Q: Which surface of the target does the binder cover?

A: The target is a NUDIX hydrolase from Pseudonocardiaceae. The binder, a 66-residue minibinder, lays a strand alongside the target's N-terminal strand and rests two helices on that strand and nearby loops. All structures and outcomes here are computed, so they are plausible but untested.

Q: The target sequence is: MARLEHYQNPAAPKADSIVVEVAAFVLDADGRLLMVRRSVNDHLYALPGGVQEVGETVSVAAVRRTAAETGVDIAVSGLIGVYSDPEHVVEFSGGAVRQEFSVCFRGRPIGGELRTSADGNVEVLWVDRSLLPELTIHPSVRLRIQHGFDERAGSYFA

The starting binder is: MSLPARVRALLAAGEPREAFRAFLDYPEDGGDVADAREAKAILDRFAEEMKAEGYNMILTWNPNDN

Structure prediction before any mutation:
Amino acid sequence: MARLEHYQNPAAPKADSIVVEVAAFVLDADGRLLMVRRSVNDHLYALPGGVQEVGETVSVAAVRRTAAETGVDIAVSGLIGVYSDPEHVVEFSGGAVRQEFSVCFRGRPIGGELRTSADGNVEVLWVDRSLLPELTIHPSVRLRIQHGFDERAGSYFA
Amino acid sequence: MSLPARVRALLAAGEPREAFRAFLDYPEDGGDVADAREAKAILDRFAEEMKAEGYNMILTWNPNDN
């Protein structure tokens, strides 16, 4: 699936609907972060996630997408935050333009094994926290990661 | 016309919106993955040039997302 993301872009087309997306902030026992990267996207690192589908809750979507993208089974253990920036606009196929509404959950690994694609395009890894500043990560994803590591009370919302 | 050739022609004609749309609408089934990779590289370079002019856009593509 391809998408064109506008983030704080004054030339972005106007959205006429909302898309609901989920992400999972998942740490292993050593505090390493579960991430996905793809060579076709210049090895841009992302959290596992995706679009919520009709017929499921956002927490079920987070579990489903994490398993599908990474092979890791998770239990949802908290809410990192809700992100509804009107300047985060996404274009899809068929001319659809939607404002992103995103929910990021904290997840605990409970099973499964990392699954990397056979052609090496899709890589799934546990990333050491100390390496995160050196990686290429979209600003919206960095914000979620920052909030996930923040040990202060409360979830982010806007 | 291949997807990369179409993308190049649309950018040269000053129609970047149509160039991105051509990529977004390119079929995941039956399309040529090498053509899609090449077209994406062309569009990524254009998006980088537009970022320098203040237009933040990122094209993401997940061709093997099951």

If the binder acquires R37Y, T60L and N62E, which way does binding move?

A: Sharply upward, by prediction, so all three substitutions carry forward. On the binder's strand, Leu60 keeps threonine's backbone bond to target Arg3 and adds packing against Arg3, Glu5 and Asn41. Glu62 trades hydrogen bonds to target Arg38 and Asn41 for salt bridges with Arg3 and Arg65. Helical Tyr37 covers target Val40, as arginine did. Added packing and charge pairing probably help, though no substitution is isolated.

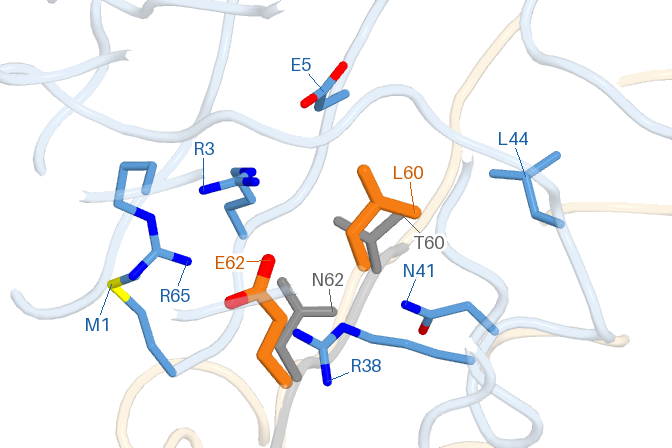
T60L and N62E near target Arg3, Glu5, Asn41 and Arg65, with old side chains gray, new ones orange and target residues blue. In every panel, a dashed line is a polar contact in that particular model; the text counts only contacts that most of the models share.

Q: Do R17W, M57K and L60S make that design stick better?

A: No, predicted binding is far worse, and the model finds no reliable placement. Previously, binder Arg17 touched target Pro13, Met57 lay against target His6, and Leu60 supplied its new packing. Lysine and serine may be poor replacements for the strand's greasy side chains.

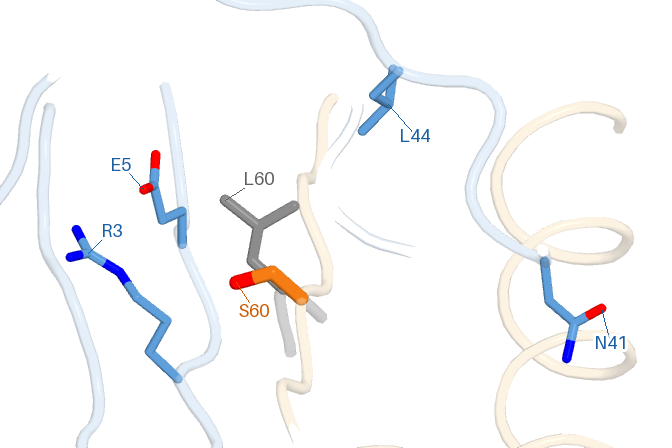
L60S beside target Arg3, Glu5, Asn41 and Leu44.

Q: How is binding affected by F46V, Y55Q and E62D?

A: Positively, in the model, and this becomes the best design so far. Binder Asp62 pairs with target Arg38 instead of Arg3 and Arg65, and no longer sits close to Glu69, plausibly easing repulsion. Binder Asn64 gains contacts with target Asp119, Asn121 and Val122. Loop residue Gln55 keeps tyrosine's contact with target Ala11 but not Asn9, while helical position 46 makes no consistent contact either way.

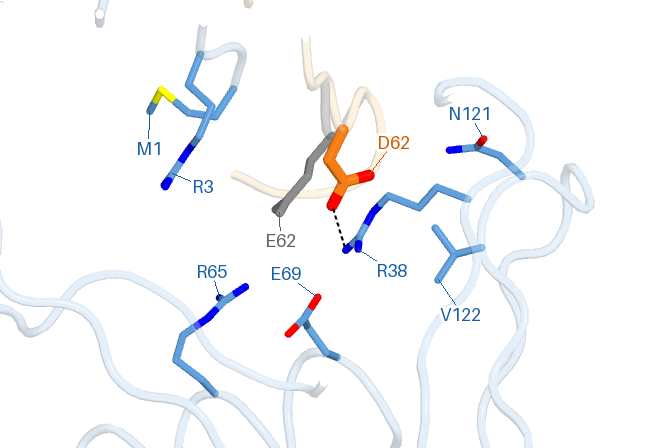
E62D among target Arg3, Arg38, Arg65 and Glu69.

Q: Suppose that design takes K40L, D62M and D65E. Where does binding go?

A: Far downward, most likely, so they are dropped. Binder Leu40 rests on target Val40 but cannot make lysine's hydrogen bonds to the Val40 backbone and Asn41. Met62 gives up the salt bridge to target Arg38, and the binder's Glu65 only grazes the target's Arg65, which aspartate paired with. This patch seems to need polar partners.

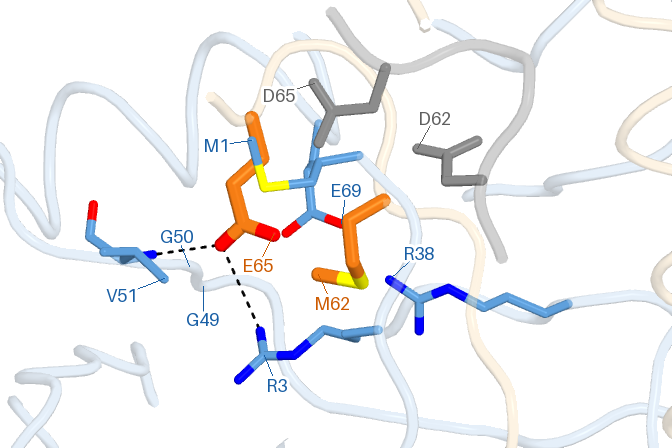
D62M and D65E with target Met1, Arg3, Arg38 and Glu69.

Q: Would R17K, N56A and P63L improve binding?

A: No, it is expected to fall steeply. Binder Lys17 loses arginine's salt bridge with target Glu91. In the binder's loops, Ala56 keeps the backbone pairing with target Tyr7 but loses asparagine's extra hydrogen bond and packing, and Leu63 lacks even proline's light contacts.

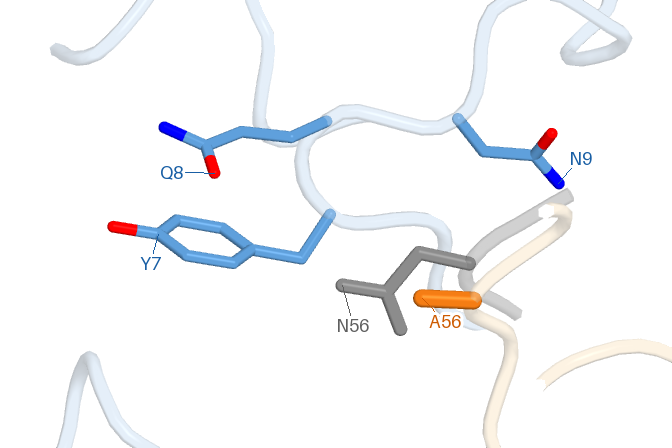
N56A beside target Tyr7, Gln8 and Asn9.

Q: What do L24A, K40P and D62N do?

A: They weaken predicted binding greatly, and the binder shifts. Its helical Leu24 nestled among target Ala2, Arg3, Glu91 and Phe92, whereas the small alanine meets Ser93 instead. Pro40 loses lysine's hydrogen bonds and may distort its helix, and neutral Asn62 loses the salt bridge to target Arg38.

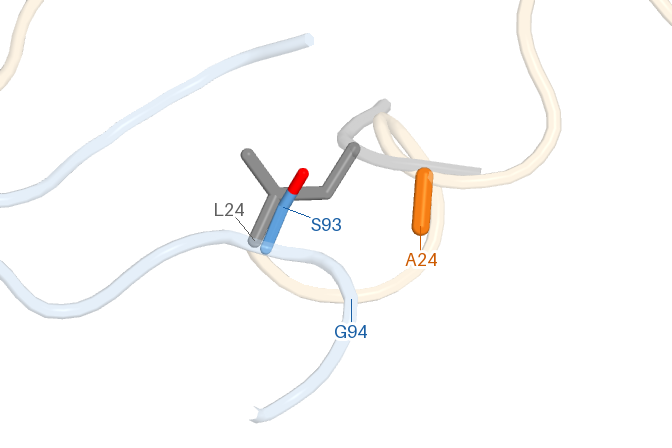
L24A near target Ser93 and Gly94, with the old binder laid onto the new pose.

Q: With F23E, G54L and I58K, which direction does binding take?

A: Steeply downward, the model suggests, with no trustworthy complex. Binder Phe23 sat against target Ala2, Ile58 paired its backbone with target Glu5, and Gly54 brushed target Asn9 and Pro10. Charges replacing two hydrophobic residues could upset the fold or interface, and the loop may need glycine's flexibility.

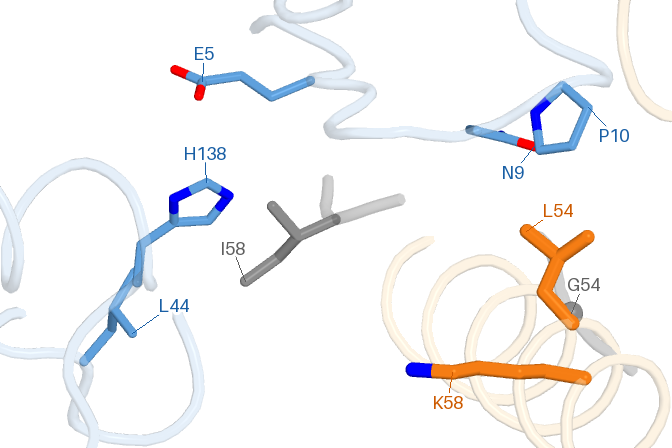
I58K and G54L overlaid on the earlier pose, near target Glu5, Asn9, Pro10 and His138.

Q: Does the binder hold better with D44E, N56D and L59F?

A: No, the prediction is much worse, despite new contacts. Binder Asp56 adds a hydrogen bond to target His138 but loses asparagine's extra one to Tyr7. Phe59 meets target Leu4, as leucine did. Helical Glu44 reaches the backbone of target Val40 and Asn41, but approaches the like-charged Asp42, and binder Lys40 loses its usual bonds to that loop. Those costs may outweigh the gains.

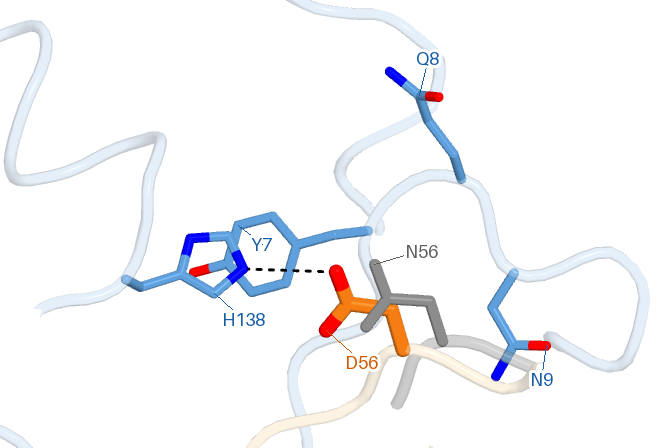
N56D with target Tyr7, Asn9 and His138.

Q: How does binding respond to L24Y, Y37L and L59Q?

A: Very negatively, by prediction, and no dependable pose emerges. Tyrosine may crowd binder Leu24's site beside target Phe92. The step also removes the ring covering target Val40 and puts a polar side chain where binder Leu59 met target Leu4.

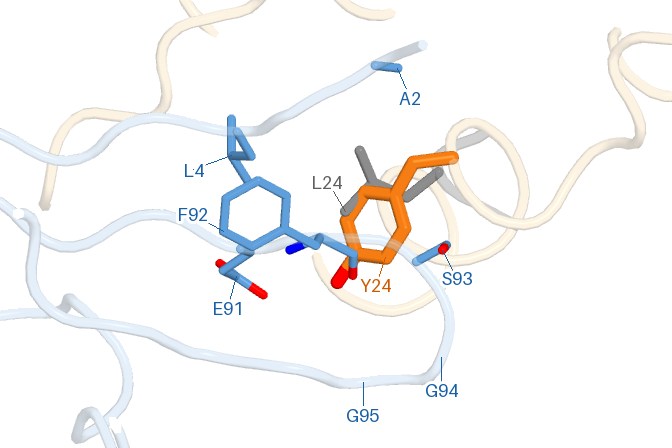
L24Y overlaid on the earlier pose, near target Ala2, Leu4, Glu91 and Phe92.

Q: If L24Y comes with K40R and I58V instead, where does binding move?

A: Far downward, most likely, again without a credible placement. Sharing Tyr24 with the previous step makes crowding a stronger suspect. It remains unproven, because the binder's hydrogen-bonding Lys40 and strand residue Ile58 also change.

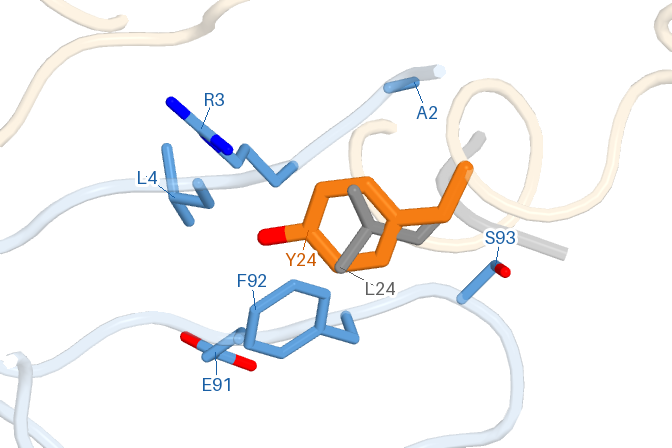
L24Y among target Ala2, Arg3, Glu91 and Phe92.

Q: Do Y37R, Q55Y and D62N tighten binding?

A: No, computed binding is far weaker. All three restore starting residues. Binder Arg37 leaves target Val40 for a salt bridge with Asp119, and Tyr55 adds contact with target Asn9. Asn62, however, loses both the salt bridge to target Arg38 and the backbone pairing with Met1, suggesting that this end of the strand loosens.

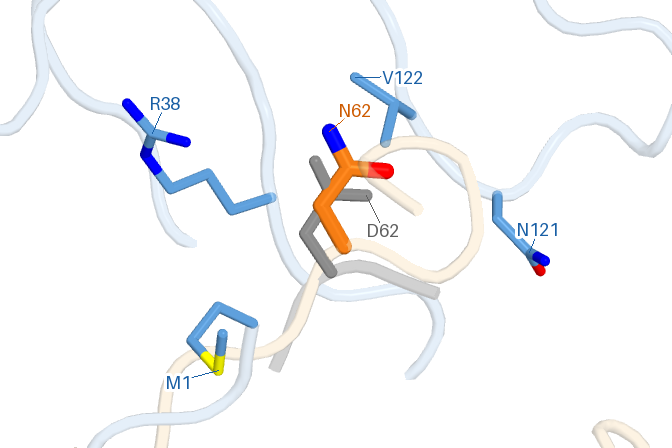
D62N near target Met1, Arg38 and Val122.

Q: What is the effect of Q55E, N56H and L59M?

A: Negative, in the model. Binder Glu55 still touches target Ala11, but His56 retains only the backbone pairing with target Tyr7, and Met59 merely skims target Leu4, where leucine packed. Binder Arg17 also loses its salt bridge. The fit appears looser.

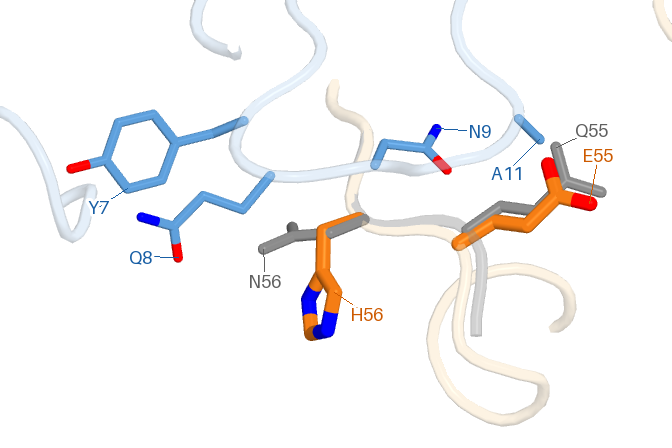
N56H and Q55E beside target Tyr7, Asn9 and Ala11.

Q: Given E28D, L59V and D62E, which way does binding go?

A: Downward, the model expects. In a binder loop, Asp28 keeps glutamate's hydrogen bond to target Met1 but not its packing, and the shorter Val59 hardly reaches target Leu4. Glu62 pairs with target Arg65 instead of Arg38 and approaches Glu69, while binder Asn64 loses its contacts. This reverses the contact changes seen with E62D, supporting aspartate here.

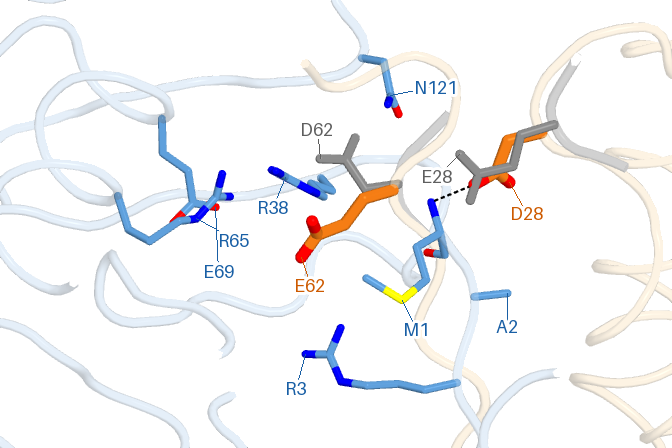
D62E and E28D with target Met1, Arg38, Arg65 and Glu69.

Q: Is binding better with D44Y, I58Q and L60Y?

A: No, it is predicted to be much worse. Binder Tyr44 now touches target Asp42, Gln58 adds contact with target Leu44, and Tyr60 hydrogen-bonds to target Glu5 while losing leucine's contact with Asn41. Binder Asp62 loses its backbone pairing with target Met1, so the added bulk may be displacing the strand.

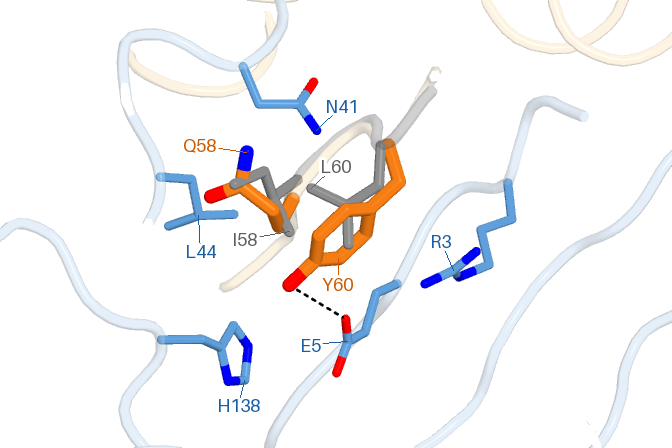
L60Y and I58Q near target Arg3, Glu5, Asn41 and Leu44.

Q: How do Q55L, M57D and L60A affect binding?

A: Very negatively, as modelled. Binder Leu55 moves from target Ala11 to Asn9. Asp57 hydrogen-bonds to target His6 and Asn9 but gives up methionine's packing on Leu4, and Ala60 keeps only its backbone bond. The new polar contacts apparently cannot replace hydrophobic cover along the strand.

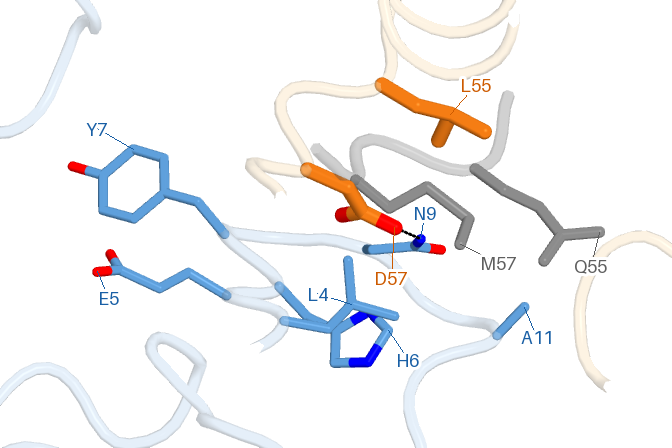
M57D and Q55L beside target Leu4, His6, Asn9 and Ala11.

Q: Where would Q55Y, L60Y and D62Q send binding?

A: A long way down, most likely. Binder Tyr55 spreads over target Asn9, Pro10 and Ala11, but Tyr60 again loses target Asn41. Gln62 has neither aspartate's salt bridge to target Arg38 nor its backbone pairing with Met1. Extra loop contact seems not to compensate.

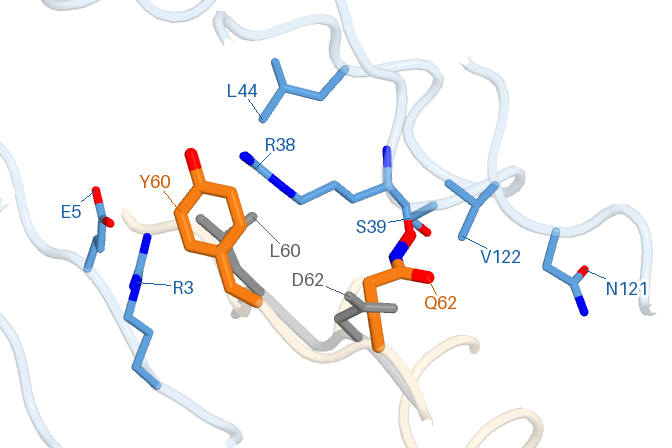
L60Y and D62Q with target Arg3, Glu5, Arg38 and Val122.

Q: Do Y37R, Q55Y and L60T strengthen binding?

A: No, expected binding drops sharply. Binder Arg37 again leaves target Val40 for Asp119, Tyr55 touches target Ala11 as glutamine did, and Thr60 loses leucine's packing on target Glu5 and Asn41. Binder Lys40 also loses its hydrogen bonds. Asp62 is retained, so it is evidently not enough alone.

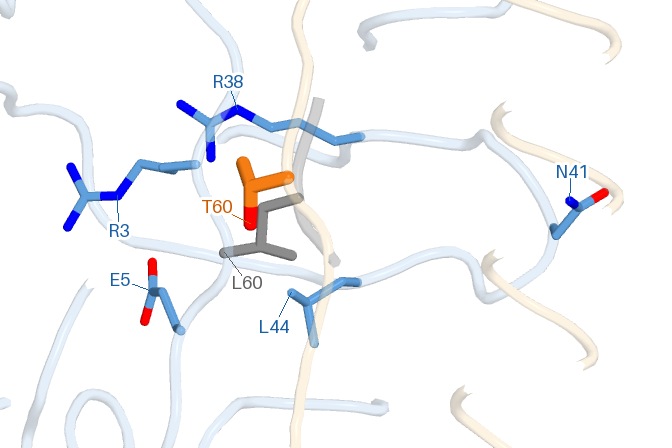
L60T beside target Arg3, Glu5 and Asn41.

Q: Which design is best overall?

A: The one from the third step, carrying R37Y, F46V, Y55Q, T60L and N62D. It is predicted to bind far better than the start, with a confidently modelled interface.

Its sequence is: MSLPARVRALLAAGEPREAFRAFLDYPEDGGDVADAYEAKAILDRVAEEMKAEGQNMILLWDPNDN

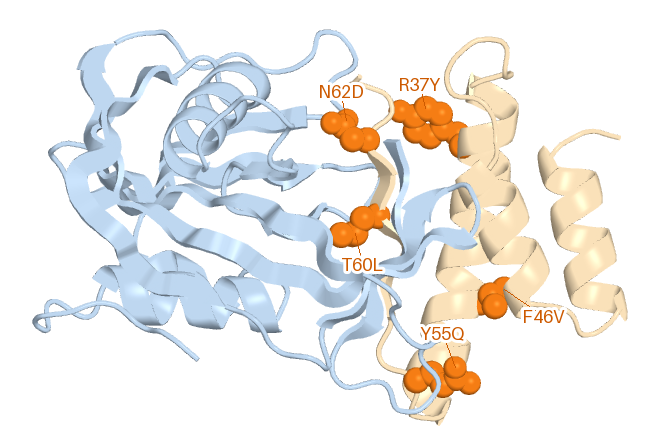
The whole final complex, with the target pale blue, the binder pale orange and side chains that differ from the start as orange spheres.

Q: What does this target want from a binder?

A: The predictions favor a strand whose positions 56, 58, 60 and 62 pair with the backbone of target Tyr7, Glu5, Arg3 and Met1. Its side chains do best when hydrophobic in the middle, with Met57 and Leu59 on target Leu4 and Leu60 against target Glu5 and Asn41. At its ends, they favor Asn56 for hydrogen bonding and a short acid at 62 for target Arg38, followed by Asp65 for target Arg65.

On the binder's helices, they favor a medium-sized hydrophobic residue at 24 beside target Phe92, Tyr37 over target Val40, and Lys40 donating hydrogen bonds to that same loop.

They disfavor alanine or tyrosine at 24, small residues or tyrosine at 60, charges at 57, and neutral residues at 62. Since every step changes three residues together, each preference is an inference.